Shaping a minibinder against an acyl carrier protein

The target is an acyl carrier protein from Actinomycetes. Its site is mostly helical, with nonpolar side chains among many acidic ones.

Target sequence: MNTPWDSRFEALVMRHVELGRDGGLRPDDDLLSHGLDSIAIVELVVSLEETYGIEIPDERLSQQSFTTPGVLWSVVSGLLRPETSREGVA

Starting binder, 66 residues: PDEEAIRKGRKLVRVIREMIEERRANGDNPRRAARFASNQNPERIIRLYVERKAELEARRARRRQQ

This is the structural model for those sequences.
């Protein structure tokens, strides 16, 4: 699967949704349609902050942030960006 | 401190309510939306967030001791 995230992000999200299919998390999966609930949102936010060592600011928390894994990952990865962009130097 | 965590918890409650309203406006299954809403007690959501953030801060403090 060509996803922008690592296995840690996928494992955290997959704990809280039920895809009803084979394969992994896709960037455009509708999380609410697959069972994401209010308790899961709280636990997911804290788990992401712990796993990636980040603090998600209030303005990044919106209903859009939790619609799909792609949008959620863009929020998380945007808070990591300064140091990880150097891996591709040739 | 706890006041910032409580404020953030209240933000999450608002986000959750907006998600429910967006799903209803888009013609999604109203029984699923109602069931999701019945599980969102604002005081429980805020308390859970505060507890989980306290646990995270404790883990970060322990890691600094190593």
């Amino acid at each position: 699967m060509n996803t922008p995230w690592d296995s840690r992000f996928e494992a955290l999200v997959m704990r809280h949704v039920e895809l009803g299919r084979d394969g992994g998390l896709r960037p455009d999966d509708d999380l609410l349609s697959h069972g994401l609930d209010s308790i899961a949102i709280v636990e997911l936010v804290v788990s992401l902050e712990e796993t990636y060592g980040i603090e998600i600011p209030d303005e990044r928390l919106s209903q859009q942030s939790f619609t799909t894994p792609g949008v959620l990952w863009s929020v998380v990865s945007g808070l990591l960006r300064p140091e990880t962009s150097r891996e591709g130097v040739a | 401190p706890d006041e910032e965590a409580i404020r953030k918890g209240r933000k999450l409650v608002r986000v959750i309510r907006e998600m429910i309203e967006e799903r209803r406006a888009n013609g999604d299954n109203p029984r699923r939306a109602a069931r999701f809403a019945s599980n969102q007690n604002p005081e429980r959501i805020i308390r859970l967030y505060v507890e989980r953030k306290a646990e995270l801060e404790a883990r970060r403090a322990r890691r600094r001791q190593q």

Every structure here is modeled, and every verdict on binding is a prediction from that model, not a measurement. Each trial alters the parent, the best design so far. Residues are the binder's unless marked as the target's.

Is binding better with lysine in place of Leu12, leucine in place of Glu22 and lysine in place of Glu57? No, it is predicted to be far worse. No reliable binding pose emerges. Leu12, in the first helix, rests on target Leu61 in the parent, so burying a charge there may be costly, though the three swaps cannot be separated.

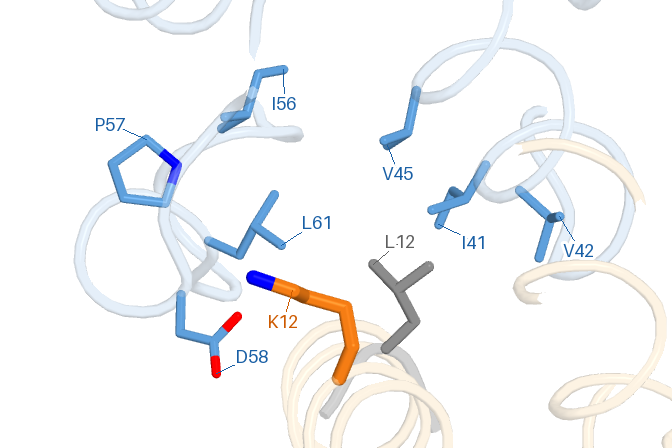
Lysine (orange) in place of Leu12 (gray), overlaid on the parent's pose near target Val45 and Leu61 (blue). Dashes in these pictures mark polar contacts in a single prediction; some don't hold up in repeat predictions, and the text doesn't count them.

Are phenylalanine in place of Leu48 and tyrosine in place of Arg52 likely to strengthen binding? No, they probably weaken it greatly. In the parent's third helix, Leu48 meets target Ile39 and Val42, and Arg52 forms a salt bridge with target Glu43. The variant cannot be placed confidently; crowding and lost charge are both plausible causes.

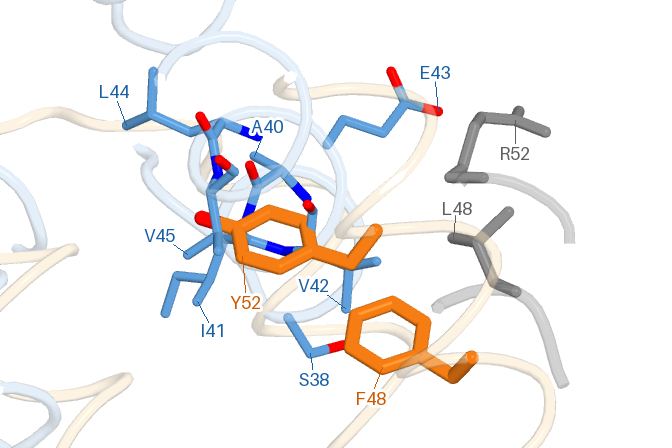
Phe48 and Tyr52, overlaid on the parent's pose near target Val42 and Glu43.

Is the interaction likely to be reinforced by leucine in place of both Met19 and Ile45? No, it is likely left about as is. Leu19 loses methionine's reach to target Ile41 and Phe66, while Leu45 adds target Ile39 and Val42. Loss and gain may cancel, and the parent stays.

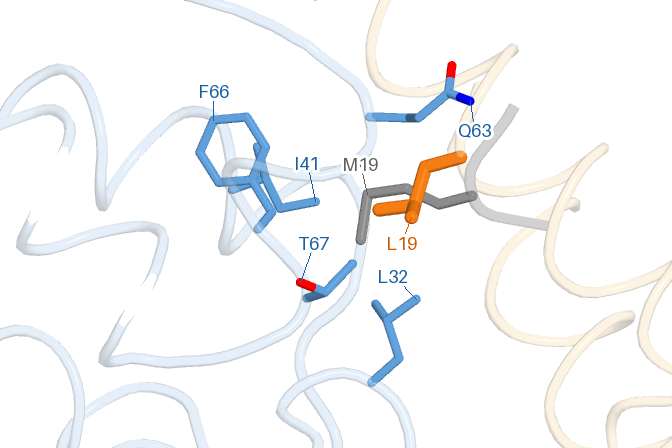
Leucine in place of Met19, near target Leu32, Ile41 and Phe66.

How does a binder with isoleucine in place of Leu48, tryptophan in place of Arg52 and histidine in place of Glu57 compare? It probably underperforms the parent badly. Removing Glu57's negative charge near target Glu55 looks sensible, but a bulky neutral ring cannot replace arginine's salt bridge. Without a dependable pose, the cause remains uncertain.

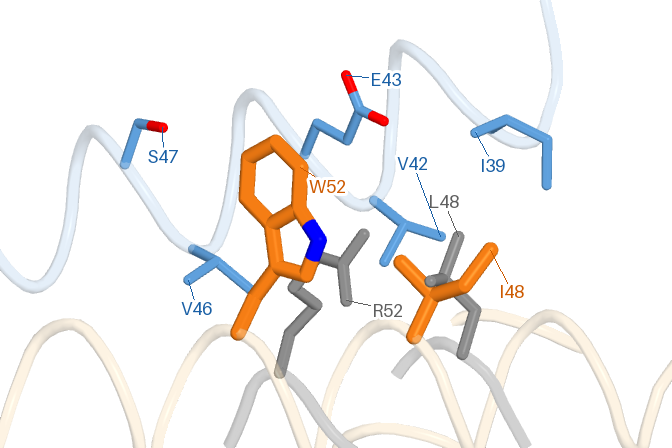
Ile48 and Trp52, with target Ile39, Val42 and Glu43.

Are threonine in place of Asn39, phenylalanine in place of Gln40 and leucine in place of Ile45 a gain or a loss? A predicted gain. Thr39, in the second helix, nestles against target Asp37 and Ile39, and Phe40, in the following loop, presses on target Ser38, which glutamine only grazes. Leu45 again reaches target Ile39 and Val42. Fuller coverage of this patch plausibly helps, and all three swaps enter the new parent.

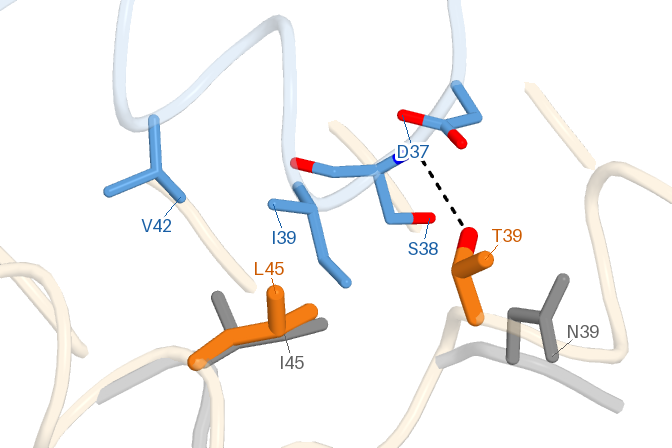
Thr39 and Leu45, with target Asp37, Ser38, Ile39 and Val42.

Do threonine in place of Glu22 and leucine in place of Phe36 strengthen, weaken or preserve binding? They strengthen it, by the computed estimate. Thr22 hydrogen-bonds to target Gln63 and removes a negative charge near an acidic protein. The smaller Leu36 gives up target Ile41 but keeps target Leu32 and Asp37, and a backbone hydrogen bond forms with target Ser38. Either swap could be responsible, and both carry forward.

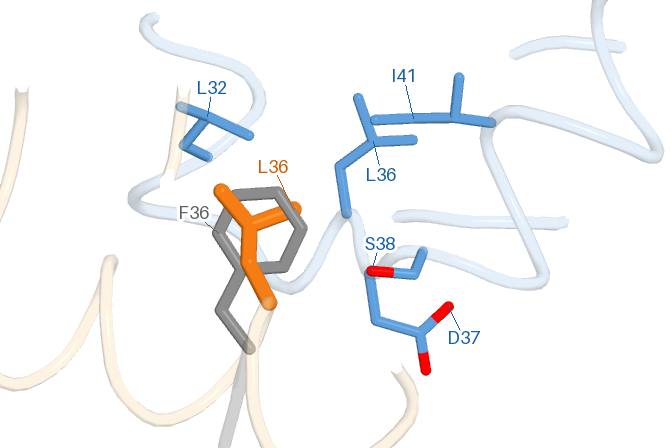
Leucine in place of Phe36, with target Leu32, Asp37 and Ser38.

Is binding better with histidine in place of Glu18 and isoleucine in place of Tyr49? No, it is modeled as worse. His18 leans on target Gln63, and Ile49 retains target Val42 and Val46. The cost may lie elsewhere: Arg7 loses its salt bridge to target Asp58, Lys53 leaves target Val46, and Arg60 releases the backbone of target Glu49.

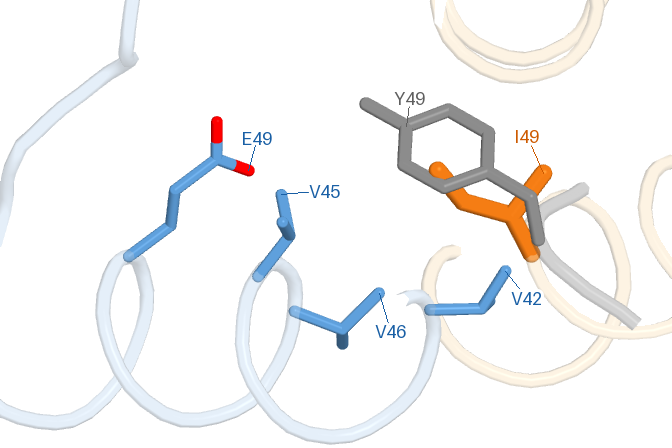
Isoleucine in place of Tyr49, with target Val42 and Val46.

Are serine in place of Val15 and valine in place of Arg35 likely to strengthen binding? No, they probably weaken it. Val35 adds contact with target Asp37, but Ser15 trades packing against target Leu61 for a hydrogen bond to its backbone. Lys8 and Lys11 also leave that leucine, suggesting that it needs nonpolar cover.

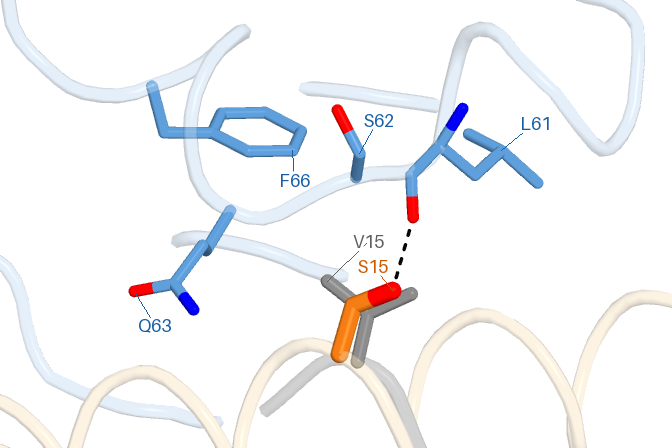
Serine in place of Val15, with target Leu61 and Ser62.

Is the interaction likely to be reinforced by phenylalanine in place of Arg32 and tyrosine in place of Leu36? No, it is likely undermined. Phe32 keeps target Leu32 but forfeits a salt bridge to target Asp30 and a hydrogen bond to target Ser33. Tyr36 bonds to the backbone of target Leu36 instead of to target Ser38, apparently too little compensation.

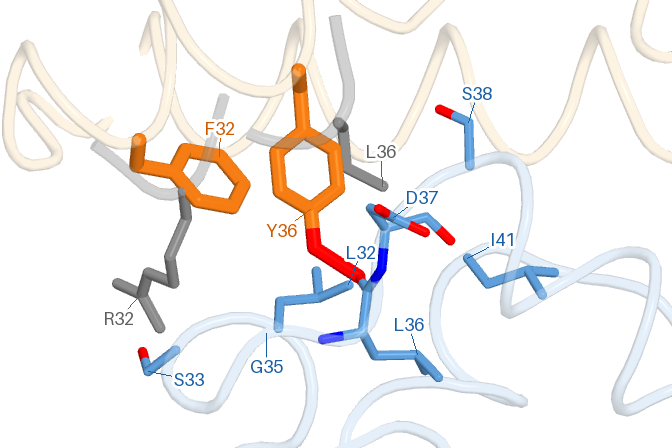
Phe32 and Tyr36, with target Leu32, Ser33 and Leu36.

How does the binder fare with isoleucine in place of Lys8, tryptophan in place of Leu12 and glutamine in place of Val15? It probably falls far short of the parent. Trp12 finds nonpolar partners, and Gln15 bonds to the backbone of target Gln63. Ile8, however, loses salt bridges to target Glu49 and Glu55 and a hydrogen bond to the backbone of target Ile56, a plausible source of the damage.

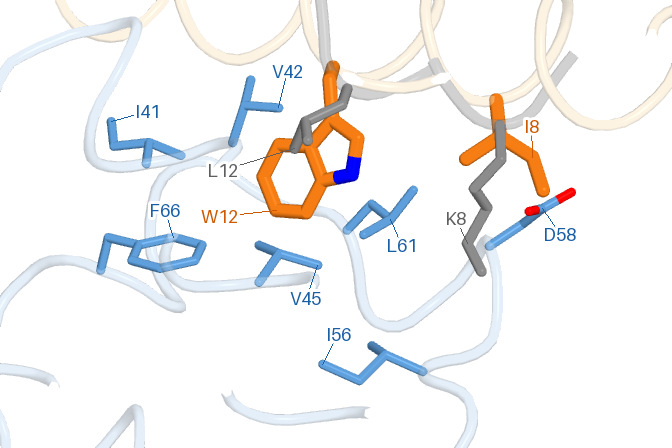
Ile8 and Trp12, with target Val45, Ile56 and Leu61.

Are asparagine in place of Glu18, glutamine in place of Arg35 and tyrosine in place of Arg52 a gain or a loss? A predicted loss. Asn18 only skims target Gln63, while Gln35 bonds to the backbones of target Leu32 and Leu36. Tyr52 touches target Glu43 without a salt bridge. Shedding two positive charges may outweigh the new hydrogen bonds.

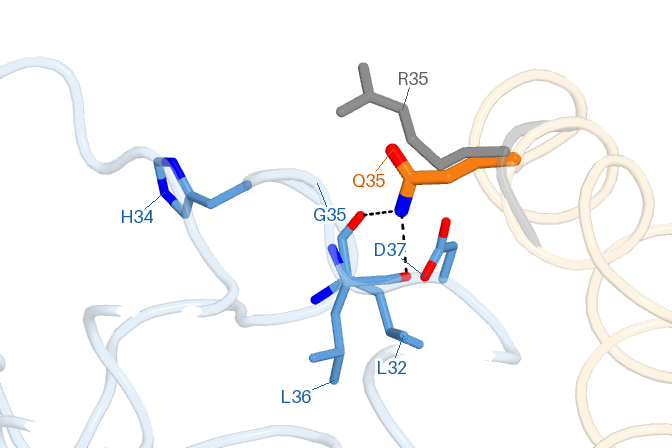
Glutamine in place of Arg35, with target Leu32, Gly35 and Leu36.

Do glycine in place of Phe40 and glutamate in place of Arg52 strengthen, weaken or preserve binding? They are expected to weaken it sharply. No convincing pose remains to inspect, but glycine removes the ring covering target Ser38, and glutamate would presumably repel target Glu43.

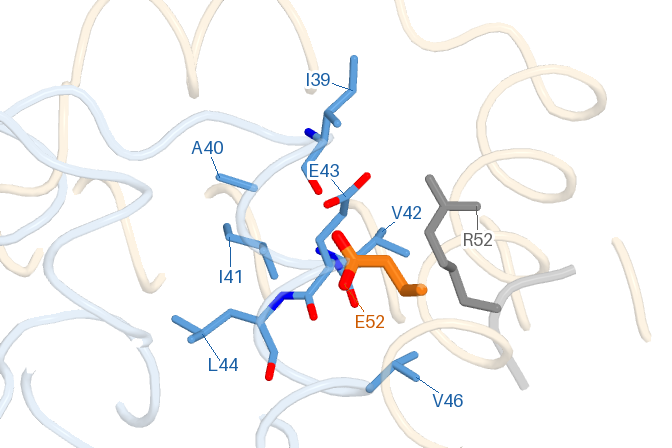
Glutamate in place of Arg52, overlaid on the parent's pose near target Glu43 and Val46.

Is binding better with phenylalanine in place of Arg7, asparagine in place of Thr39 and isoleucine in place of Arg52? No, the prediction is far worse. Phe7 finds no lasting partner, Asn39 lets go of target Asp37 and Ser38, and Ile52 offers only packing. Salt bridges to target Asp58 and Glu43 vanish, so all three helices lose contacts at once.

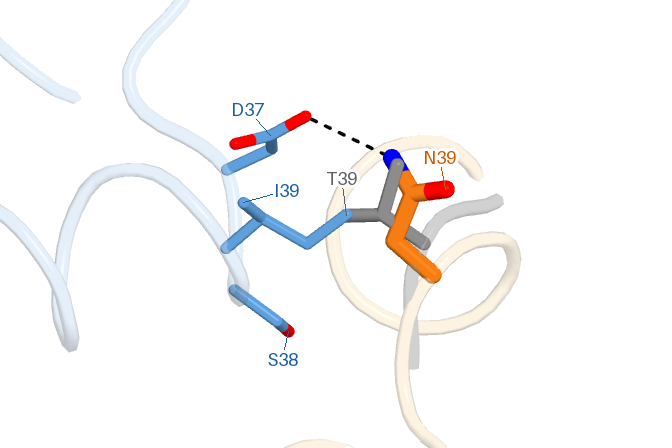
Asparagine in place of Thr39, with target Asp37, Ser38 and Ile39.

Are methionine in place of Arg23 and threonine in place of Leu36 likely to strengthen binding? No, they probably weaken it. Met23 still meets target Leu32. Thr36 keeps the backbone hydrogen bond to target Ser38 but no longer reaches target Leu32 or Asp37. The shorter side chain, the lost charge or both may matter.

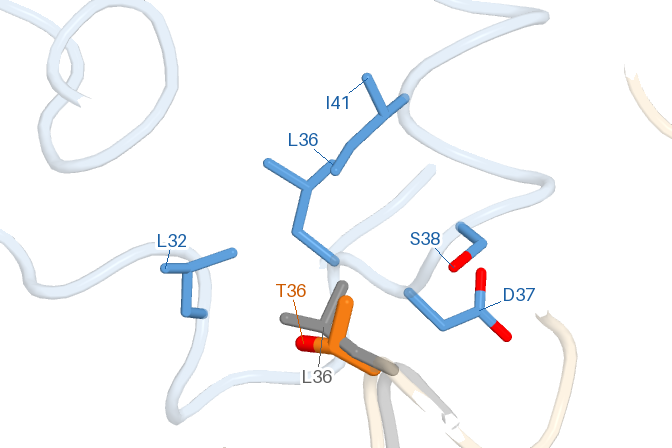
Threonine in place of Leu36, with target Leu32, Asp37 and Ser38.

Is the interaction likely to be reinforced by histidine in place of Glu18, asparagine in place of Met19 and valine in place of Arg23? No, it is likely undermined severely. His18 and Asn19 both hydrogen-bond to target Gln63, but methionine's packing against target Leu32, Ile41 and Phe66 disappears, and Val23 scarcely reaches target Leu32. Polar bonds seem a poor substitute for filling this nonpolar patch.

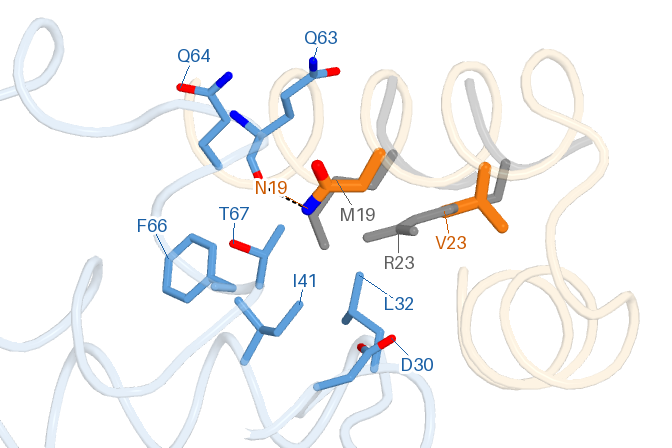
Asn19 and Val23, with target Leu32, Ile41, Gln63 and Phe66.

How does a binder with threonine in place of Asn29 and lysine in place of Arg52 compare? It probably about matches the parent, which is retained. Position 29, in a loop, has little contact either way. Lys52 keeps target Val46 but loses the bridge to target Glu43, suggesting that a long, positive side chain matters more than that particular pairing.

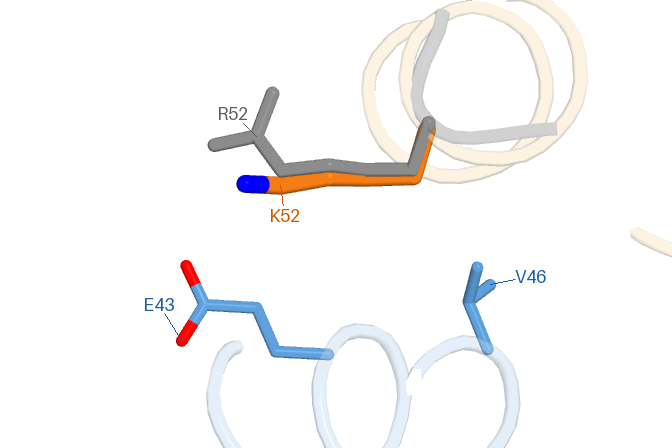
Lysine in place of Arg52, with target Glu43 and Val46.

Are glutamate in place of Arg7 and methionine in place of Glu18 a gain or a loss? A loss, as modeled. Met18 merely brushes target Gln63, as glutamate does. Glu7 abandons the salt bridge to target Asp58, making the charge reversal the likelier cause.

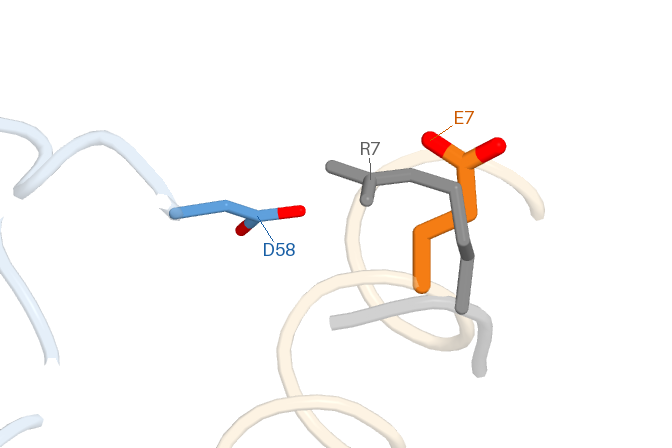
Glutamate in place of Arg7, with target Asp58.

Do isoleucine in place of both Val15 and Met19, and asparagine in place of Gln65, strengthen, weaken or preserve binding? They roughly preserve it, by the computed estimate. Ile15 gains target Phe66, perhaps offsetting Ile19's loss of target Leu32 and Ile41. Position 65 makes no stable contact either way, and the parent stays.

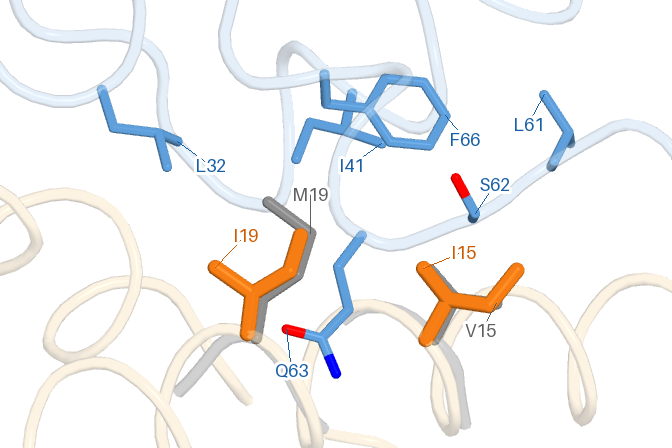
Ile15 and Ile19, with target Leu32, Ile41, Leu61 and Phe66.

The best design comes from the sixth trial. It carries Thr22, Leu36, Thr39, Phe40 and Leu45, and is predicted to bind far better than the start.

Final sequence: PDEEAIRKGRKLVRVIREMIETRRANGDNPRRAARLASTFNPERLIRLYVERKAELEARRARRRQQ

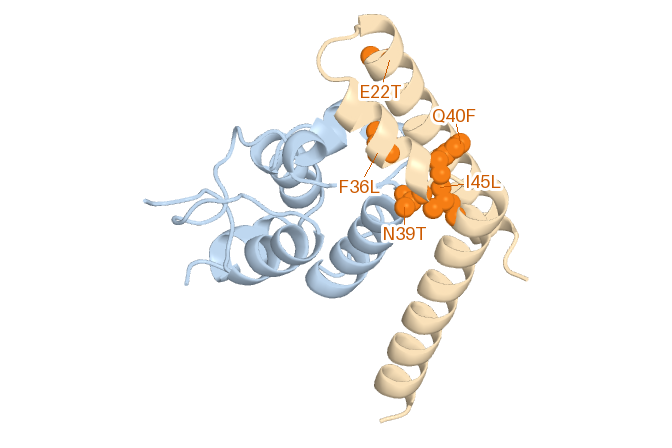
The final complex, with the target pale blue, the binder pale orange and the changed side chains as orange spheres.

The predictions favor a nonpolar center: Leu12, Val15 and Met19 over target Val45, Leu61, Ile41 and Phe66, with Leu45, Leu48 and Tyr49 around target Val42. Near target Asp37 and Ser38 they favor Thr39, Phe40 and a medium-sized leucine at 36, and beside target Gln63 a neutral hydrogen-bonding Thr22. Around this center they favor positive side chains at 7, 8, 32 and 52, facing target Asp58, Glu49, Asp30 and Glu43 respectively.

They disfavor polar residues at 12, 15 and 19, even where new hydrogen bonds appear, and neutral or acidic replacements for those positive residues. Because the swaps come in groups, each single-position preference remains an inference.